Minibinder variants against a Clostridiaceae FeS cluster biogenesis protein

The target was an FeS cluster biogenesis domain-containing protein from Clostridiaceae.

Target sequence: MEIKLSQLATEKINEVVKSNDETPTLRIYVTSVGCSGAKFGLAFDDAKETDTLTEVNGITFITDTEYVPEYSNGLDIDFTEGENEGFVIKSLIPIKKSCGGGCNCNH

Starting binder: SRAQVEAMLLMYPSNANDLAEEANDPKAARRDFIQLLRDIFEDPRLTEAGVERRFRAMARRYGLSEEVAENFLEQLRAIWRRADRKRRARQ

Predicted structure:
């Protein structure tokens, strides 16, 4: 699995790790999947035996790839400063979920 | 420990933004969600059941669908349980 982690995002994660005495281990969630694609989030967590671990810039990312093909395209993790400050996680390959000509999914 | 909580809250603004997109009052919903997260980290008296009660009240107030509310509640429970494990481990 490929993860692109920006320098700013790396710095922000390291700040939290130091200030909260956390382990630099983050689980990547799929928070929603719809016609506009998948949304992702991060949370500190402990690795399980079934998880896939990917280390980038000294930070370990946990994914459960047995479930969610959205991870398999790789992820770009960035941090945005400003009014909407926060982590932004996107697929490295911009794939939109097809819904049969609209938001009405055939599944 | 206020500075620690503020740093930890940086990890979750994407969740708050996603919740706000589903709410009938996005600014208030985001603010209340962040406050609930702050309380999870700062208030040792807040139980897992208390988190659920507060979030379900928030979901009703801001018109979140049952599906959306359950997804975010599941995340909040996981966050609370990790915070509780850390507090217990610090003994």
């Amino acid at each position: 699995m490929e993860i692109k982690l920006s320098q700013l995002a790396t710095e922000k994660i390291n700040e939290v790790v130091k200030s909260n005495d956390e382990t630099p281990t983050l689980r990547i969630y799929v928070t929603s999947v719809g016609c506009s694609g998948a949304k992702f989030g991060l949370a500190f967590d402990d690795a399980k035996e079934t998880d896939t671990l990917t280390e980038v810039n000294g930070i370990t990312f946990i994914t459960d790839t047995e479930y969610v093909p959205e991870y398999s395209n790789g992820l770009d993790i960035d941090f945005t400063e400003g009014e909407n400050e926060g982590f932004v996680i996107k697929s490295l390959i911009p794939i939109k979920k097809s819904c049969g000509g609209g938001c009405n999914c055939n599944h | 420990s206020r500075a620690q909580v503020e740093a930890m809250l940086l990890m979750y603004p994407s969740n708050a933004n996603d919740l706000a997109e589903e709410a009938n009052d996005p600014k208030a919903a985001r603010r209340d969600f962040i406050q609930l997260l702050r309380d999870i980290f700062e208030d040792p008296r807040l139980t897992e059941a208390g988190v659920e009660r507060r979030f379900r009240a928030m979901a009703r107030r801001y018109g979140l669908s049952e599906e959306v509310a359950e997804n975010f509640l599941e995340q909040l429970r996981a966050i609370w349980r990790r915070a509780d494990r850390k507090r217990r481990a610090r003994q």

Every structure here was computed, and every verdict on binding came from a predicted score rather than a measurement.

Round 1 tried S14G in the binder's first helix, and predicted binding was essentially unchanged. Ser14 had only grazed target Phe40 and Phe87, and glycine made similarly faint contact with target Glu85, Gly86 and Phe87. Binder Pro13 also stopped resting against target Gly86. The starting design remained the running best.

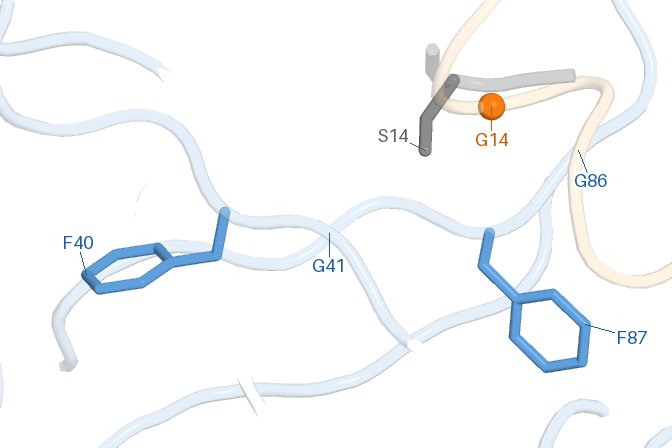
S14G is shown near target Phe40, Gly86 and Phe87, with the old side chain in gray, the new in orange and target residues in blue. In every panel, a dashed line is a polar contact in that particular model; the discussion ignores those that don't recur across predictions.

Round 2 combined P13A and D18L in helix 1 with A78T in helix 4, and the variant ranked far higher, becoming the running best. Ala13 gave up most of proline's contact with target Glu85 and Gly86, while Leu18 lay against target Lys39 as the aspartate had. Where Ala78 had hardly reached target Tyr29, threonine hydrogen-bonded to it and also touched target Asp45. Elsewhere, binder Leu10 met target Phe79, and binder Tyr12 gained a hydrogen bond to the backbone of target Phe44. The added hydrogen bonds may have helped, but no single mutation could be credited.

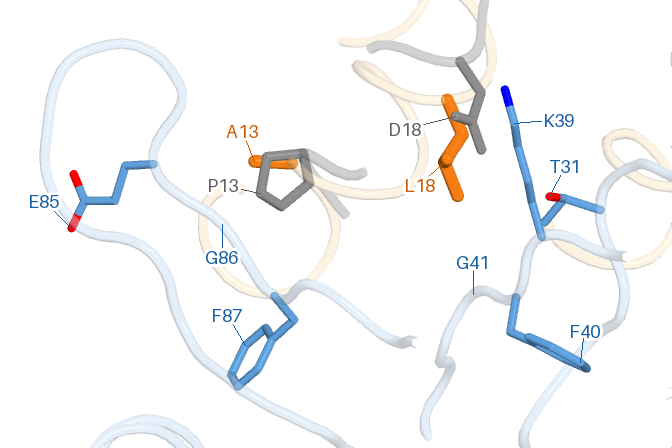
D18L and P13A appear with target Lys39, Glu85, Gly86 and their neighbors.

In round 3, Q75I in helix 4 made predicted binding much stronger and was carried forward. Both side chains sat against target Tyr29, but a branched hydrocarbon probably suited the aromatic ring better than an amide, which is costly to remove from water. A salt bridge also appeared between binder Glu22 and target Lys39.

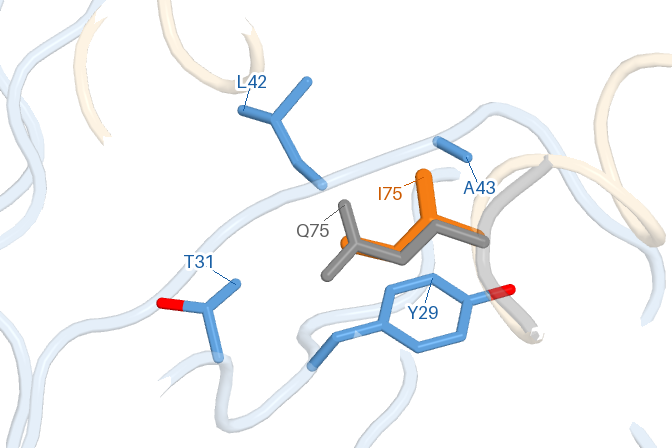
Q75I is drawn beside target Tyr29, Thr31, Leu42 and Ala43.

Round 4 put V68A, N71L and I75A into helix 4, a set that was far inferior by the score and was dropped. Binder position 68 scarcely met the target either way. Asn71 had hydrogen-bonded to the backbone of target Val30 and Thr31, which a leucine side chain cannot do. Ala75 still touched target Tyr29, though with less surface to offer. Binder Thr78 lost its bond to that tyrosine, and binder Asn15 switched to it from the backbone of target Leu42. Lost hydrogen bonds and thinner packing could both have contributed.

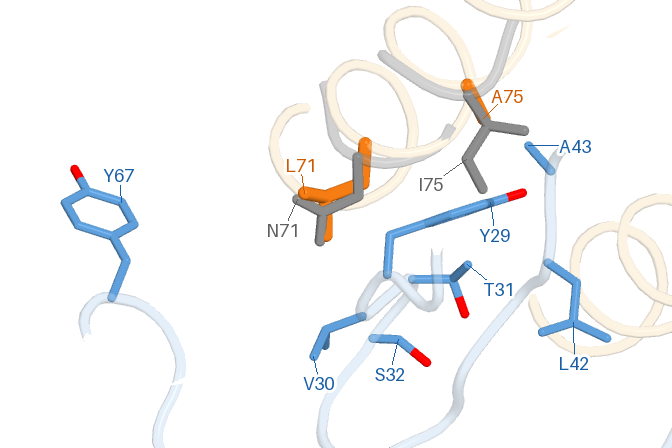
N71L and I75A are shown with target residues including Tyr29, Val30 and Thr31.

E67I, in round 5, was predicted to be tolerated but brought no gain, so it was not kept. Neither side chain at this helix 4 position held a lasting contact with the target, which probably explained the indifference.

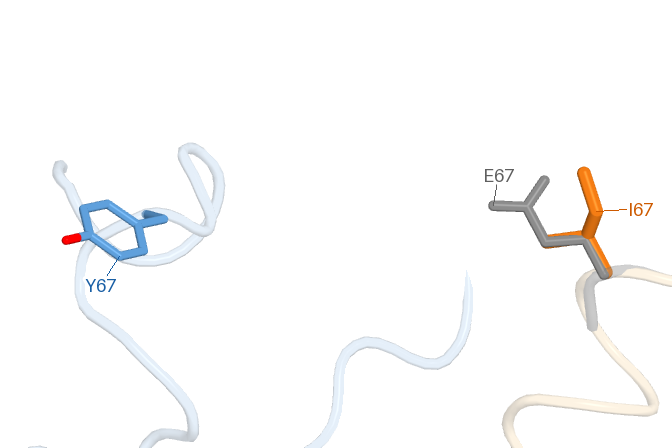
E67I is pictured with target Tyr67.

Round 6 introduced A7S, N17Y and E21W along helix 1, and the variant ranked lower than the running best. Ser7 gained hydrogen bonds to target Ser19 and Asn20. However, Tyr17 merely leaned on target Asn84, whose backbone the asparagine had bonded, and Trp21 replaced a salt bridge to target Lys39 with simple packing. Binder Glu22 lost its bridge to that lysine too. These polar losses may have outweighed the gain, and all three mutations were discarded.

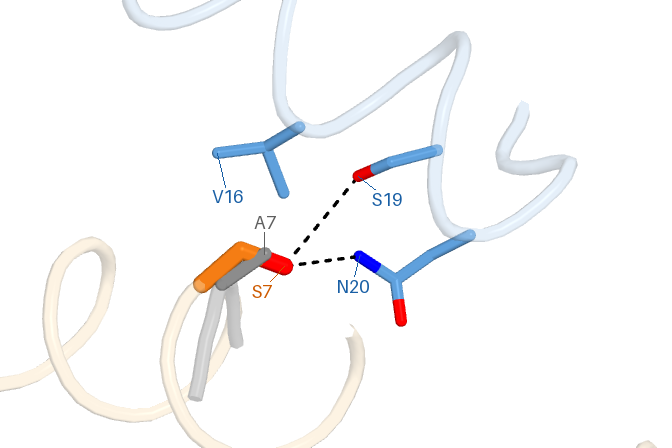
A7S appears alongside target Val16, Ser19 and Asn20.

Round 7 applied S14G to the current running best, where it was predicted to be advantageous and was kept. Serine had been resting on target Phe87, whereas glycine only brushed target Gly86 and Phe87, and binder Asn17 gained a hydrogen bond to the backbone of target Glu85. Removing the side chain may have let that target loop settle differently. Since the same mutation was neutral in round 1, its benefit apparently depended on the mutations adopted in between.

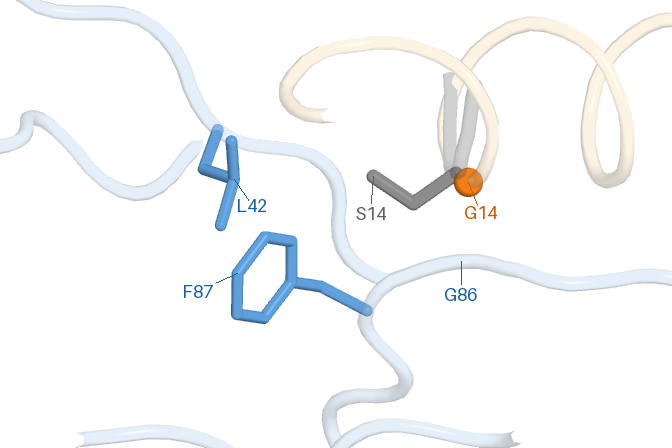
S14G is drawn with target Leu42, Gly86 and Phe87.

With I75W in round 8, predicted binding was much weaker, and isoleucine stayed. Tryptophan kept the contact with target Tyr29, reached target Leu42 and Ala43, and hydrogen-bonded to the Leu42 backbone. Meanwhile, binder Asn15 lost its own bond to that backbone, and binder Asn71 lost its bond to target Val30. The bulky ring seemed to gain contacts at its neighbors' expense.

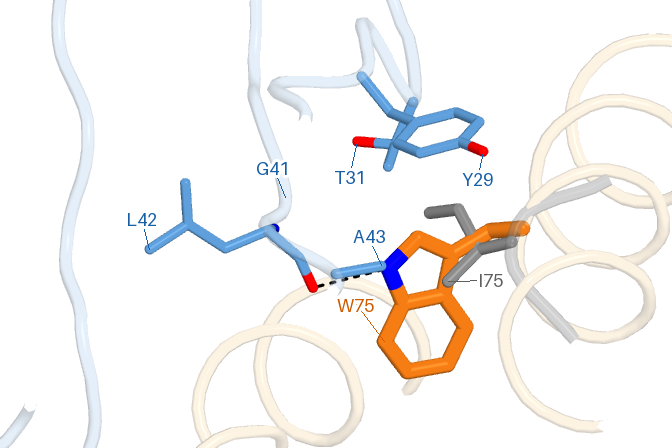
I75W is shown among target Tyr29, Thr31, Leu42 and Ala43.

Round 9 tested E22R in helix 1, which ranked level with the running best and was set aside. The glutamate had been hydrogen-bonding to target Ser32, which arginine only skimmed. Binder Glu21 lost its salt bridge to target Lys39 while binder Arg85 gained one to target Asp45, possibly an even trade.

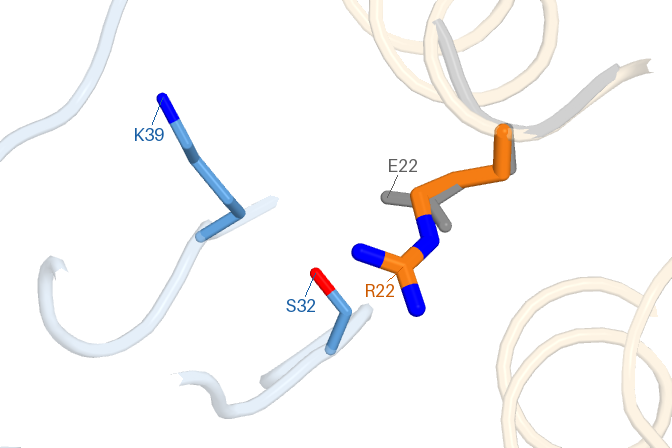
E22R is pictured near target Ser32 and Lys39.

Round 10 joined Y12M in helix 1 to I75V and K86E in helix 4, a combination predicted to be severely damaging. Met12 still touched target Ala43 but lacked tyrosine's packing against target Leu42 and its bond to the Phe44 backbone. Val75 stayed on target Tyr29. Lys86 had bonded to the backbone of target Asn20 and paired with target Glu22, so glutamate there put like charges together. Repulsion was a plausible cause, although the mutations were not tested separately. None was retained.

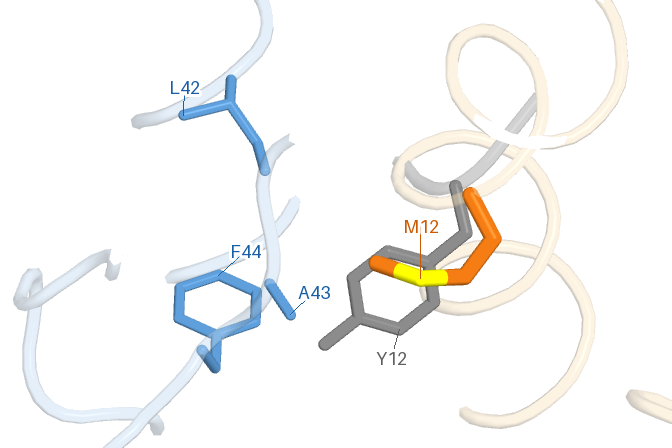
Y12M appears with target Leu42, Ala43 and Phe44.

I75Q restored the starting residue in round 11 and was inferior by the score. Glutamine still lay against target Tyr29, so the contacts alone did not explain the drop, but it agreed with the nonpolar preference inferred in round 3. The running best kept Ile75.

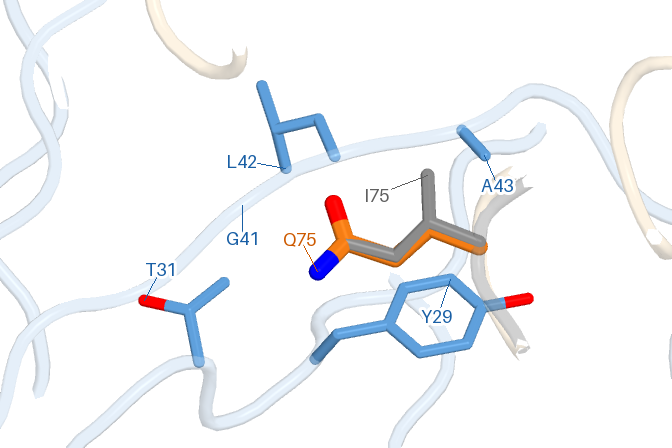
I75Q is drawn near target Tyr29, Thr31, Leu42 and Ala43.

Round 12 made R53A in helix 3, leaving predicted binding about the same and the running best in place. Neither residue engaged the target steadily. Binder Asn17 lost its bond to target Glu85 without evident cost, a reason not to attribute round 7's gain to that bond alone.

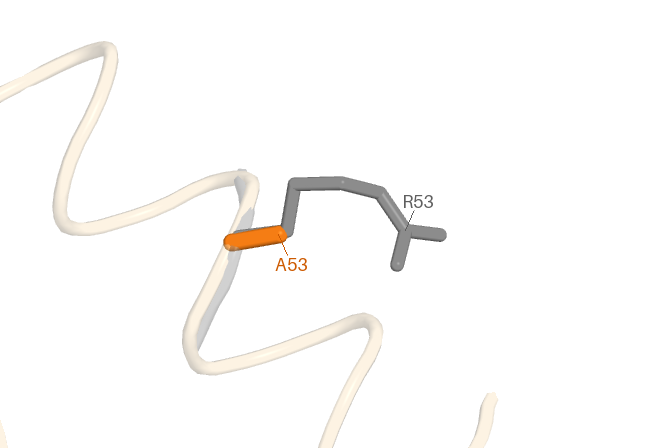
R53A is shown with no target residue close enough to draw.

In round 13, R85L in helix 4 ranked about even and was not adopted. The arginine had formed a salt bridge with target Asp46, and leucine made no stable contact in its place, so that bridge appeared dispensable.

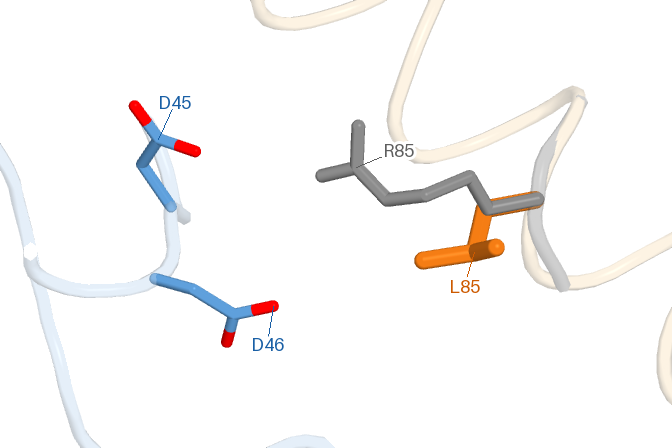
R85L is pictured beside target Asp45 and Asp46.

Round 14 tried I75K, which ranked far lower and was rejected. Lysine still lay along target Tyr29, and binder Asn15 gained a bond to that tyrosine, but binder Thr78 lost its own. Binder Tyr12 and Ile79 also came away from target Leu42 and Ala43, respectively. A charged group probably fitted poorly in this largely nonpolar patch.

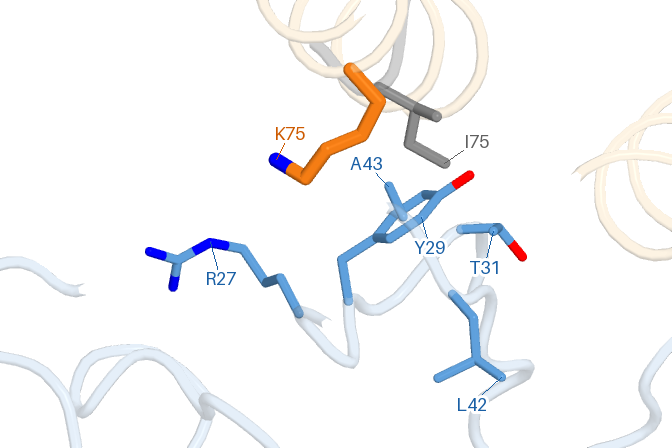
I75K appears with target Arg27, Tyr29, Leu42 and Ala43.

Round 15 grouped D39S in helix 2 with F72Y and K86R in helix 4, and the set was predicted to be tolerated without displacing the running best. Binder position 39 had no persistent target contact, and either aromatic ring at 72 rested on target Thr31. Arg86 preserved lysine's salt bridge to target Glu22 and its bond to the Asn20 backbone, and also reached the backbone of target Asp21. The interface chemistry was thus largely conserved.

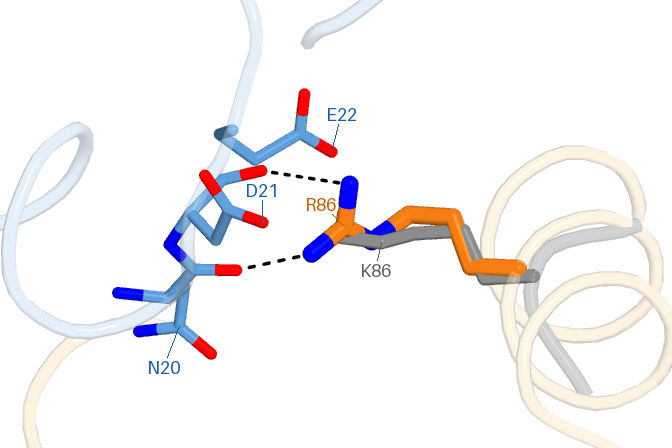
K86R is drawn with target Asn20, Asp21 and Glu22.

L10R, in round 16, made little difference to the score and was not kept. Leucine in helix 1 had nestled against target Phe79 and Glu85, while arginine found no regular partner, suggesting that this packing contributed little.

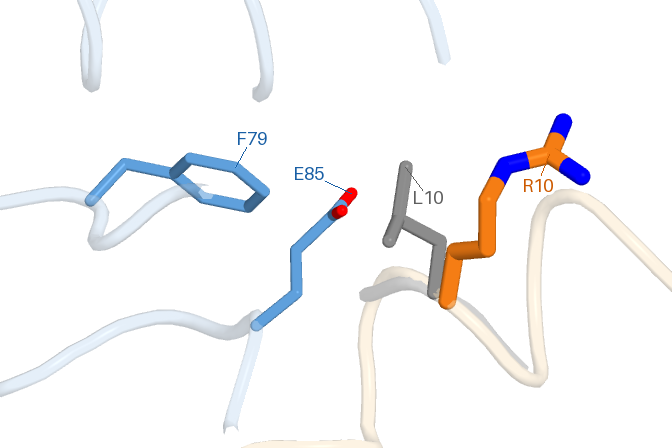
L10R is shown near target Phe79 and Glu85.

The best design overall came from round 7. It carried P13A, S14G, D18L, Q75I and A78T, ranked far above the start, and had a confidently predicted interface.

Best binder: SRAQVEAMLLMYAGNANLLAEEANDPKAARRDFIQLLRDIFEDPRLTEAGVERRFRAMARRYGLSEEVAENFLEILRTIWRRADRKRRARQ

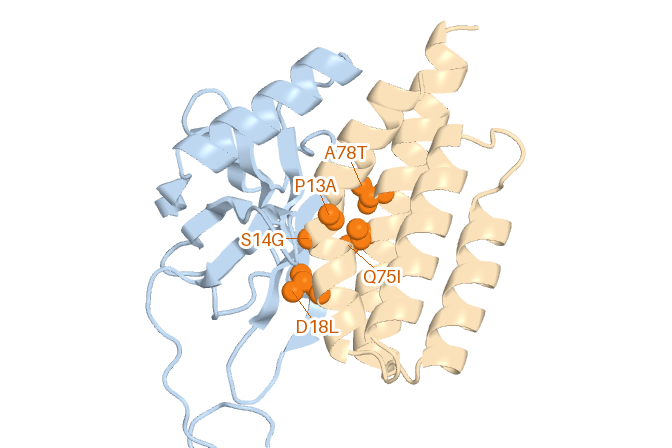
The whole complex is shown with the target in pale blue, the binder in pale orange and side chains that differ from the start as orange spheres.

The predictions favored a binder that met this target with helices 1 and 4. The clearest preference was for a medium-sized, nonpolar isoleucine at binder position 75, against target Tyr29. Glycine at 14 helped in the improved background, and Ala13, Leu18 and Thr78 helped as a group. Binder Met8 and Met11 packed around target Phe44, and binder Arg82 paired with target Glu22 and Asp46, though these three were never varied. Combined mutations suggested, less firmly, keeping the binder's aromatic Tyr12, its backbone-binding Asn17 and Asn71, an acid at 21 facing target Lys39, and lysine or arginine at 86 facing target Glu22. Binder positions 10, 22, 53, 67 and 85 accepted the substitutions tried. Above all, the predictions argued against polar, charged or oversized side chains at 75, and more tentatively against shrinking that residue or placing an acid at 86.